Side-chain changes in a nanobody against an iron-sulfur flavoprotein

The target was an iron-sulfur flavoprotein from Pyrodictiaceae.

Target sequence: MGSVKVLGVNGSPRKYGNTFKMLWLALRGADDLGAETRLIHLYDYHLEPCMACYSDNLYECHFPKACPLYERGDKFRELAEAVLWADAIVFATPVYWFMASGKLKTFIDRLTALENMIYHTGRSLLDGKVAGVIAAGEEAGAANALSWMLLTLNMMGFHVPAWGAAYYHGRGDVLENEQATLDAYNVGVAVVRLVKALRGEHAGSEPWYRLDVRERVADLVEELRKIAEEEKEKARETRPWLL

Starting nanobody, numbered sequentially: QVQLQESGGGLVQAGGSLRLSCAASGGTFSINSLAWFRQAPGKAREFAAGIRLVTGDTDYEDSVKGRFTISRDNAKNTMYLQMNSLKPEDTAVYYCAASNVVIPPEEFRPEDADYWGKGTQVTVSS

The two are predicted to dock like this:
């Protein structure tokens, strides 16, 4: 059995904010368990809203058939291939108006092409995958965004582990919140453990939520401060009006 | 910080072989596409070979097809370029390039690279 493949999906336009930071920590939690990890930032891709082709013809929308939107430069195919690579996906979103970002919602709508394969071949292309979820906001709504993501991903056929969800409500830097950073790291642990359990691999008697990694997470937080500052400096070149 | 380091260049006679390596370090889970570019004296940097990491799909510049093979170590973020049947026109500095974005290998251009190696010289004598 190969290493567990974990994909992080950043639903924020910011590569230096709390959403990114929590996702990064989750991926390091997965990596610390020997997973192969990859990260995509949805805002780096042109991604168009779904055209509802399925509603007009039940058999129109399927994968890998070319979606008409690809002719407009839409990059869903590239993102779908990353999804297919993964055994587990950690979805991370900022809280925009009590919900996921529009970009993440659009991506999830477009995953219909993969899920819909249950009607074409008898098996969804999402079948057997594990999901973790992260939401970060300044005020209220992170729990609402998480609840929606958990319901939606479960109904799309993802397995969702215990402690596979983490959130942060705060105006400050999430890196100052030990519990939020520990929770985020543990989302990565949880998704890897569930993939291994579904493969029939021995998980031992270790707890699914690890309290024993506080010093490890503190070290990772210090590394992440530098990474986030570098990303923020890059953003001054592309988003100078904001910084 | 992602860093890319090439190795394996050198001087070789026409018809010979070389194997280039590109080792990536520092936050490598953000890398989703890898390619080799080459720059002959007095010329622009040109695509030679590329690989999309999530699928393993590869593409090659026409003049190297059948002679060059790009591959990746499954356990590492290390890319290789096996260069066989080398010709004097293959003489160039070879650069490893990486992108944070999933890019089809046939579409990977120099401006799409987020990271570059320092390059390794390949010289093919006649």
């Amino acid at each position: 059995m190969g290493s567990v493949k974990v994909l992080g999906v950043n639903g924020s336009p910011r590569k230096y904010g709390n959403t990114f930071k929590m996702l990064w920590l989750a991926l390091r939690g997965a990596d610390d368990l020997g997973a192969e990890t990859r990260l995509i930032h949805l805002y780096d891709y042109h991604l168009e809203p779904c055209m509802a082709c399925y509603s007009d013809n039940l058999y129109e929308c399927h994968f890998p058939k070319a979606c008409p939107l690809y002719e407009r430069g839409d990059k869903f195919r590239e993102l779908a291939e990353a999804v297919l690579w993964a055994d587990a996906i950690v979805f991370a979103t900022p809280v925009y108006w009590f919900m996921a970002s529009g970009k993440l919602k659009t991506f999830i709508d477009r995953l219909t092409a993969l899920e819909n394969m249950i009607y074409h071949t008898g098996r969804s292309l999402l079948d057997g995958k594990v999901a973790g979820v992260i939401a970060a906001g300044e005020e209220a709504g992170a729990a609402n965004a998480l609840s929606w993501m958990l319901l939606t991903l479960n109904m799309m056929g993802f397995h969702v582990p215990a402690w596979g969800a983490a959130y942060y409500h705060g105006r400050g830097d999430v890196l100052e919140n030990e519990q939020a950073t520990l929770d985020a790291y543990n989302v990565g642990v949880a998704v890897v453990r569930l993939v291994k359990a579904l493969r029939g691999e021995h998980a031992g008697s270790e707890p699914w939520y690890r309290l024993d990694v506080r010093e490890r997470v503190a070290d990772l937080v210090e590394e992440l401060r530098k990474i986030a500052e570098e990303e923020k400096e890059k953003a001054r070149e592309t988003r100078p009006w904001l910084l | 910080q992602v860093q890319l380091q090439e190795s394996g260049g050198g001087l070789v006679q026409a018809g010979g072989s070389l194997r280039l390596s590109c080792a990536a370090s520092g936050g490598t889970f953000s890398i989703n596409s890898l390619a080799w570019f080459r720059q002959a004296p007095g010329k622009a940097r040109e695509f030679a070979a590329g690989i999309r990491l999530v699928t393993g799909d590869t593409d090659y510049e026409d003049s190297v097809k059948g002679r060059f093979t790009i591959s990746r170590d499954n356990a590492k973020n290390t890319m290789y370029l096996q260069m066989n049947s080398l010709k004097p026109e293959d003489t160039a500095v070879y650069y490893c390039a990486a992108s944070n974005v999933v890019i089809p290998p046939e579409e990977f251009r120099p401006e799409d690279a987020d990271y570059w190696g320092k390059g390794t010289q390949v010289t093919v004598s006649s």

All structures and changes in binding described here were predicted, not measured.

The first variant combined V54L and E107N. In the starting nanobody, Val54 of CDR2 lay against the target's Glu81, Ala82 and Trp85, while Glu107 of CDR3 sat near the like-charged target Glu78. The prediction flagged a possible large loss of affinity, and the starting design remained the template. No reliable binding pose emerged. Leucine may have been too long for the valine's site, but the two changes could not be separated.

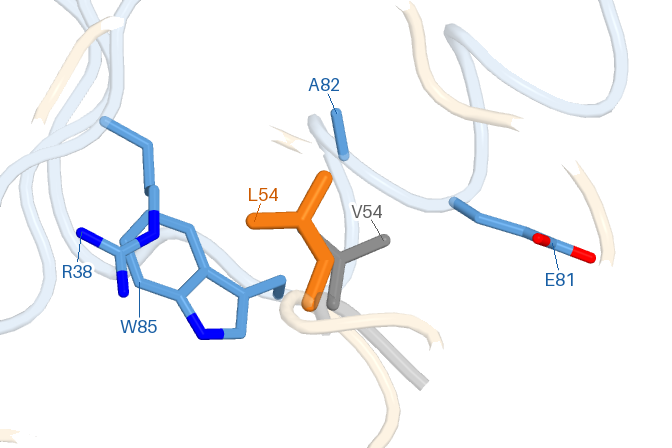
V54L beside Glu81, Ala82 and Trp85, with the old side chain gray, the new one orange and target residues blue. Only one of the repeated predictions is pictured each time, with dashes for its possible hydrogen bonds; the text goes by what most predictions agree on, which may be fewer bonds.

Next came F29Y and S30T in CDR1. Phe29 rested on the target's Trp24, Leu27, Arg28, Thr37 and Leu39, with a backbone hydrogen bond to Leu39, which Ser30 only grazed. Versus the template, this variant was predicted to be the stronger binder, and it became the new template. Tyr29 gave up the Leu27 contact but added a hydrogen bond to Trp24, while Thr30 made no lasting contact. The likely advantage was a hydroxyl added without sacrificing the aromatic ring.

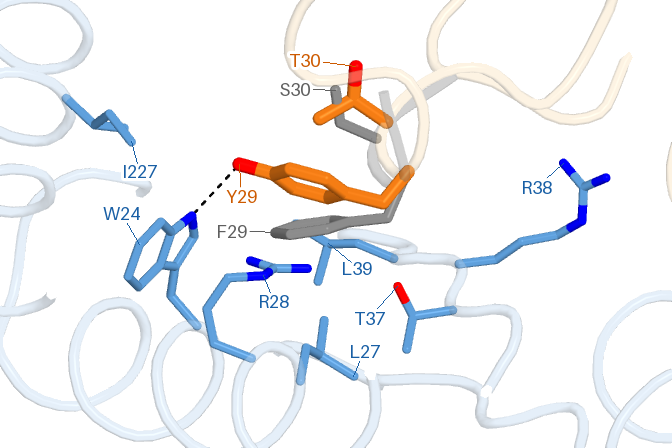
F29Y and S30T near target Trp24, Arg28 and Leu39.

N100Q and V102I changed CDR3. Asn100 brushed the target's Leu39 and Tyr45; Val102 touched Glu78 and hydrogen-bonded through its backbone to Tyr45. Predicted recognition of the target was better, and both changes were carried forward. Gln100 formed a hydrogen bond with target Lys15, and Ile102 added packing against Ile40 and Tyr45. Each side chain was one carbon larger, so extra reach may have helped at either position.

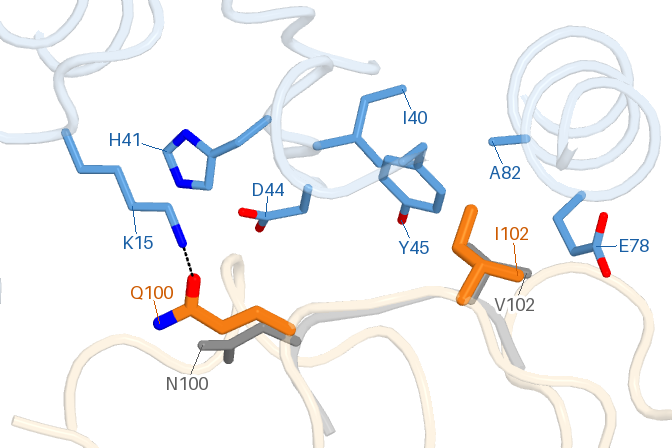
V102I and N100Q with target Lys15, Ile40, Tyr45 and Glu78.

Y29L and I102L replaced the tyrosine bonded to target Trp24 and the isoleucine lying against Ile40, Tyr45 and Glu78. A possible affinity loss was predicted, so the template was kept. Leu102 had the same partners as isoleucine, but Leu29 lost the Trp24 hydrogen bond and the Arg28 contact. Those losses probably outweighed its new contacts with Leu27 and Arg38 and small gains elsewhere.

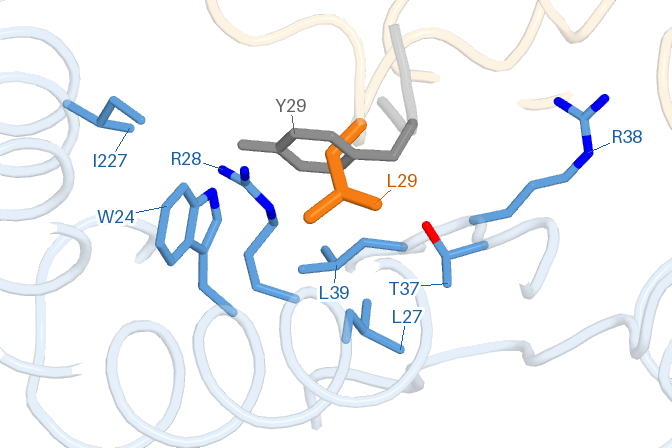
Y29L among target Trp24, Leu27, Arg28 and Leu39.

R52N and L53I altered CDR2, where Arg52 formed a salt bridge with target Glu81 and Leu53 leaned on Arg38. This variant was modelled as about as good a binder as the template, which stayed in place. Ile53 still met Arg38, but Asn52 hardly reached Glu81. The salt bridge apparently contributed little, as is common when charges must give up water to pair.

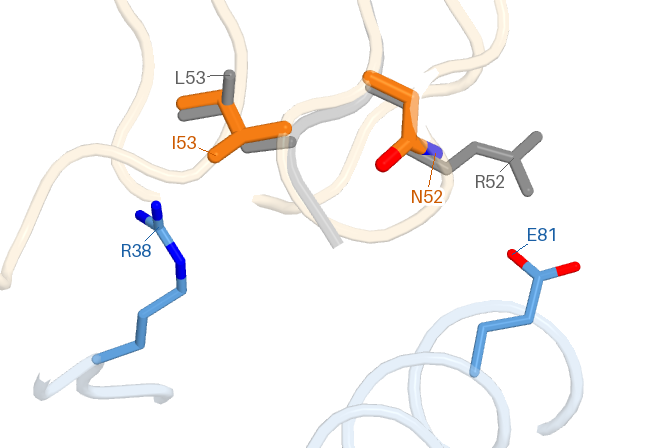
L53I and R52N near target Arg38 and Glu81.

Y29R was paired with P104L, changing the ring beside target Trp24 and a CDR3 proline that rested on Glu78. Predicted recognition was far poorer, and neither change was kept. Arg29 bonded to the target's Asp31 and Thr37, but left Trp24 and came near the positive Arg28. Leu104 only skimmed Glu78, and Ile102 lost touch with target Ile40. Charge repulsion and looser packing could both have contributed.

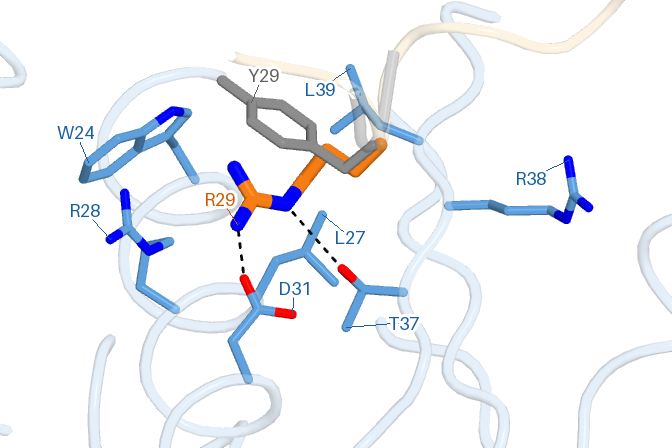
Y29R with target Trp24, Arg28, Asp31 and Thr37.

G56D and V101R followed. Gly56 in CDR2 had no consistent partner, and Val101 in CDR3 lay against the target's Asp44 and Tyr45. The prediction pointed to a possible affinity gain, and this variant became the template. Asp56 made no regular contact, Arg101 kept the valine's partners, and Ile102 lost its packing against Tyr45. A positive charge near Asp44 might have helped, but no salt bridge appeared and the contacts did not explain the gain.

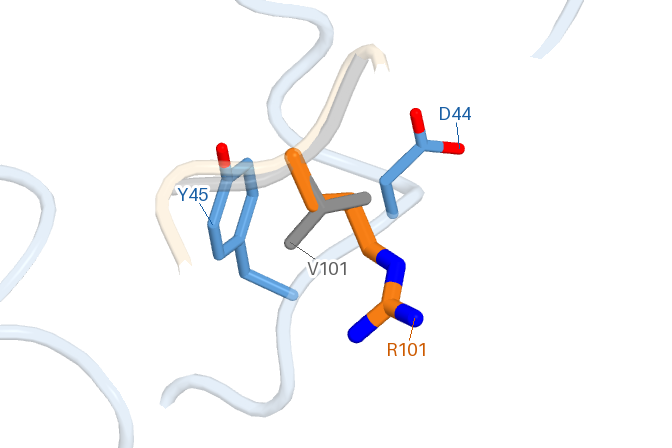
V101R beside target Asp44 and Tyr45.

T55Y and Y115D changed a CDR2 threonine touching target Glu81 and a CDR3 tyrosine in faint contact with Lys234. Versus the template, this was predicted to be a much weaker binder, and it was set aside. The model could not place it with confidence. A bulky ring at 55 may have crowded the helix bearing Glu81, or the loss of Tyr115 may have unsettled CDR3.

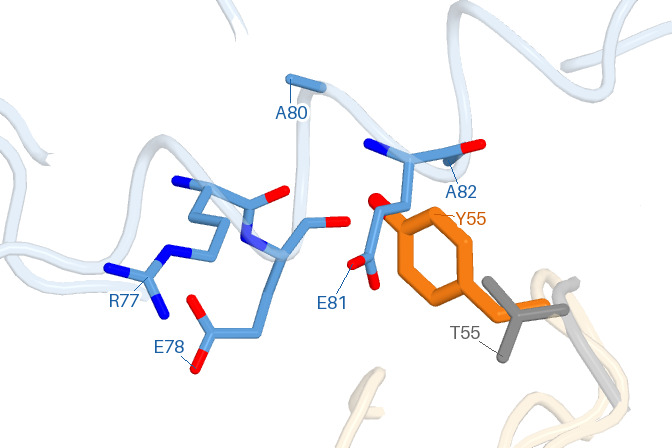
T55Y laid onto the template's pose, near target Glu78, Glu81 and Ala82.

Y29H and R101Y replaced the nanobody's partner for target Trp24 and its arginine against Asp44 and Tyr45. Computed recognition was far poorer, leaving the template unchanged. With no dependable pose, the cause was uncertain. Histidine is smaller and more polar than tyrosine and may have filled the site poorly, while position 101 also lost its charge.

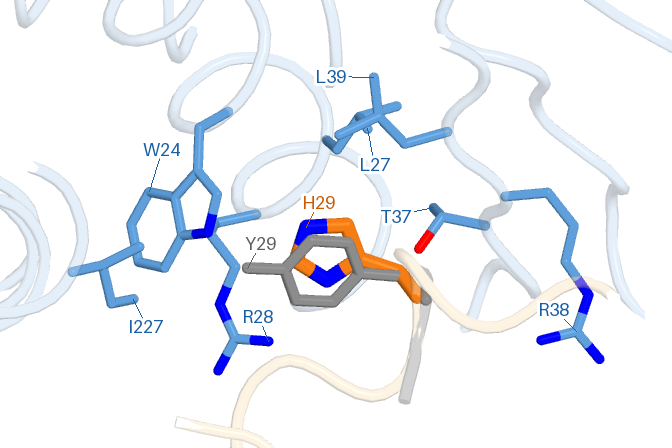
Y29H near target Trp24, Arg28 and Leu39.

R101K and P104L acted on the CDR3 residues that met the target's Asp44 and Tyr45, and its Glu78, respectively. The pair was flagged for a possible loss of predicted affinity and was dropped. Lys101 retained Asp44 but not Tyr45, and Leu104 only brushed Arg77 and Glu78. Charge alone may not have sufficed at 101, or the loop may have needed proline's rigidity.

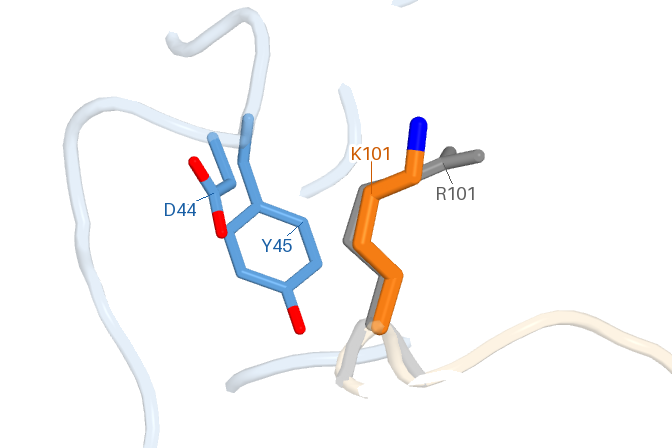
R101K beside target Asp44 and Tyr45.

Y29L returned with R52Q, changing the residues bonded to target Trp24 and Glu81. This variant was expected to bind more weakly than the template, which was retained. Gln52 still hydrogen-bonded to Glu81, although Leu53 slipped off target Arg38. Leu29 lacked both the Trp24 hydrogen bond and the backbone bond to Leu39. Since asparagine had been tolerated at 52, the leucine at 29 was the likelier cause.

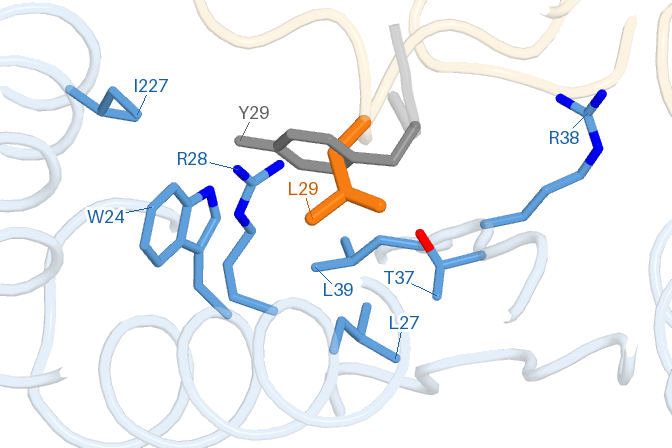
Y29L with target Trp24, Leu27, Thr37 and Leu39.

T30S and V54T changed a threonine at the edge of target Leu39 and the valine against Glu81, Ala82 and Trp85. Predicted recognition was intact but no better, so the template stood. Ser30 had no stable contact, while Thr54 held Ala82 and Trp85 without Glu81. Threonine shares valine's small, branched shape, which suggested that fit mattered more here than strict hydrophobicity.

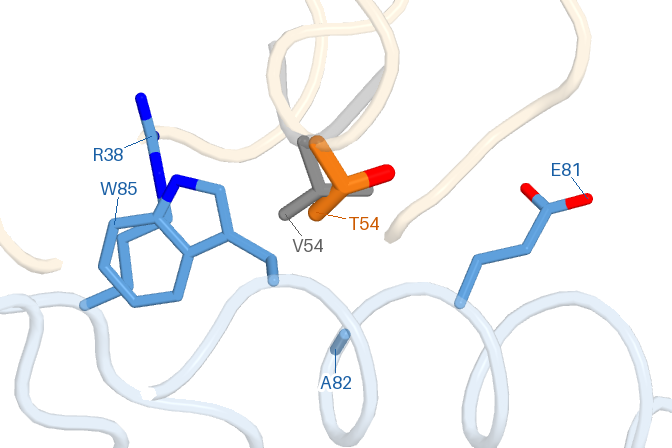
V54T beside target Glu81, Ala82 and Trp85.

T30S was then combined with A113M. Thr30 grazed target Leu39, and Ala113 in CDR3 had no regular partner. The prediction indicated little or no effect on affinity, and the changes were not adopted. Ser30 also grazed Leu39, and Met113 found no partner. Contacts shifted elsewhere in CDR3, including the loss of Ile102 from target Ile40, without evident net cost.

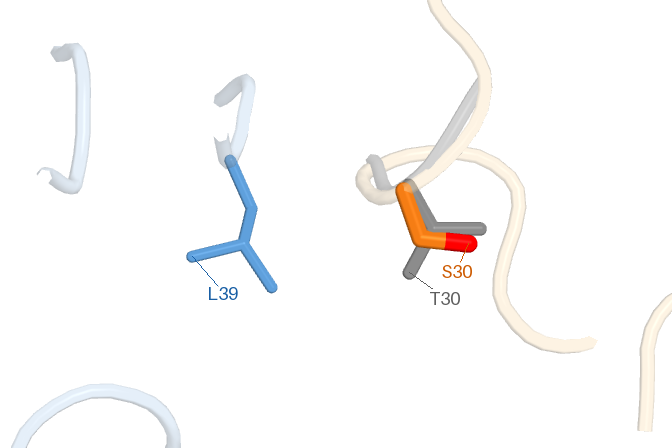
T30S near target Leu39.

Another variant joined T30S, again beside target Leu39, to E106G, at a CDR3 glutamate with no lasting target contact. It was predicted to be about an equally good binder, and the template was kept. Gly106 stayed clear of the target, while Tyr115 gained a hydrogen bond to target Lys234. Serine's repeated tolerance at 30 suggested that F29Y had supplied the earlier gain.

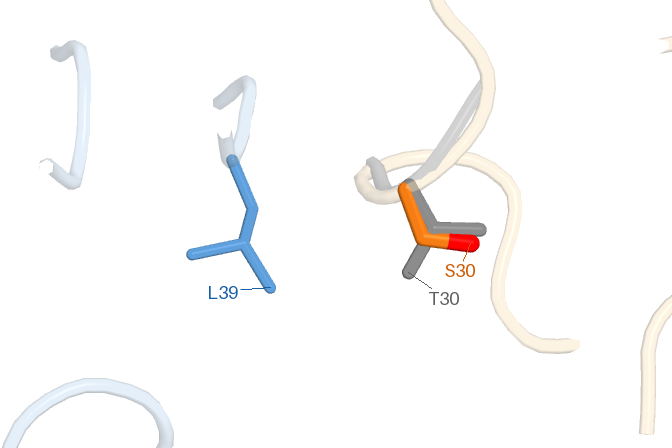
T30S alongside target Leu39.

R52G and Q100E altered the salt bridge to target Glu81 and the hydrogen bond to Lys15. Modelled recognition was essentially intact, and the template was not replaced. Gly52 made no sustained contact, again suggesting that the arginine was dispensable. Glu100 formed a salt bridge with Lys15 but approached the target's Asp44 and Glu231, so attraction and repulsion may have cancelled.

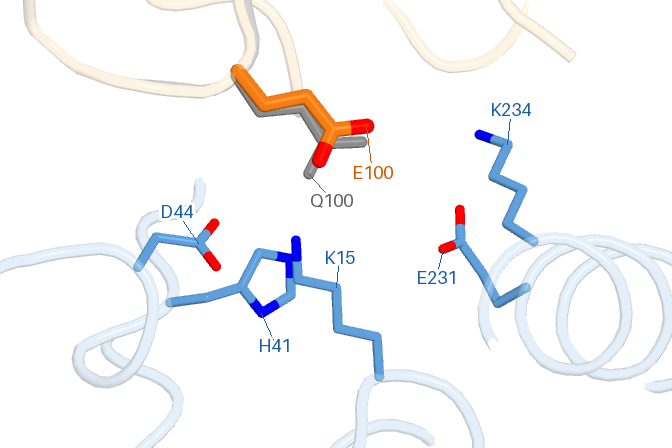
Q100E among target Lys15, Asp44 and Glu231.

Y29R and I31L changed two CDR1 residues: the tyrosine against target Trp24 and Arg28, and an isoleucine whose backbone bonded to Arg38. The prediction flagged a possible large affinity loss, and the variant was discarded. Leu31 preserved the backbone bond. Arg29 again traded Trp24 for a salt bridge with target Asp31 and sat near Arg28, making it the more probable source of the loss.

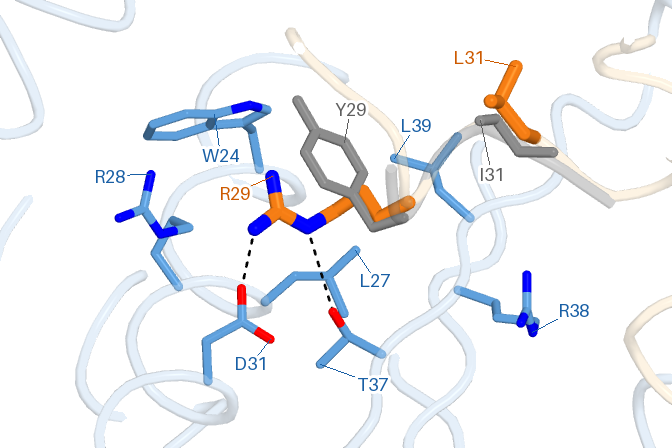
Y29R and I31L with target Trp24, Arg28, Asp31 and Arg38.

The best design overall carried F29Y, S30T, G56D, N100Q, V101R and V102I. It had a confidently modelled interface and was predicted to bind far better than the starting nanobody.

Final sequence: QVQLQESGGGLVQAGGSLRLSCAASGGTYTINSLAWFRQAPGKAREFAAGIRLVTDDTDYEDSVKGRFTISRDNAKNTMYLQMNSLKPEDTAVYYCAASQRIIPPEEFRPEDADYWGKGTQVTVSS

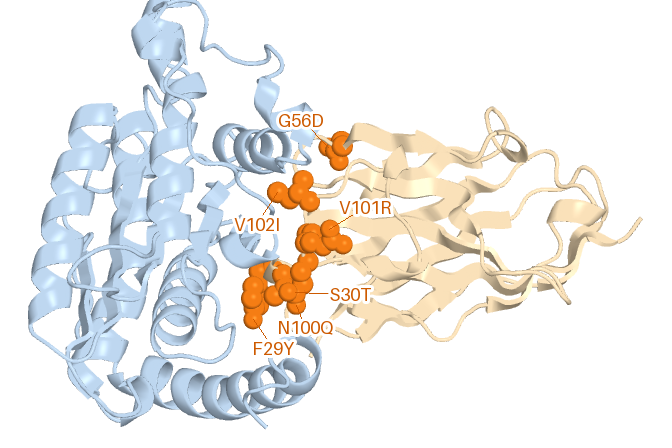
The final complex, with the target pale blue, the nanobody pale orange and side chains that differ from the start as orange spheres.

Against this target, the predictions favored tyrosine at nanobody position 29, bonded to target Trp24 and lying across Arg28, Thr37 and Leu39, while CDR1 hydrogen-bonded to Arg38 and Leu39. In CDR2 they favored a small, branched residue at 54 against Ala82 and Trp85. In CDR3 they favored glutamine or glutamate at 100 for Lys15, arginine at 101 against Asp44 and Tyr45, and isoleucine at 102 and proline at 104 against Glu78. Positions 30, 52, 53, 106 and 113 tolerated the changes tried.

The predictions argued most consistently against arginine or leucine at 29 and leucine at 104, and more tentatively against histidine at 29, larger residues at 54 or 55, and lysine or tyrosine at 101. Because all changes came in pairs, these assignments remained inferences.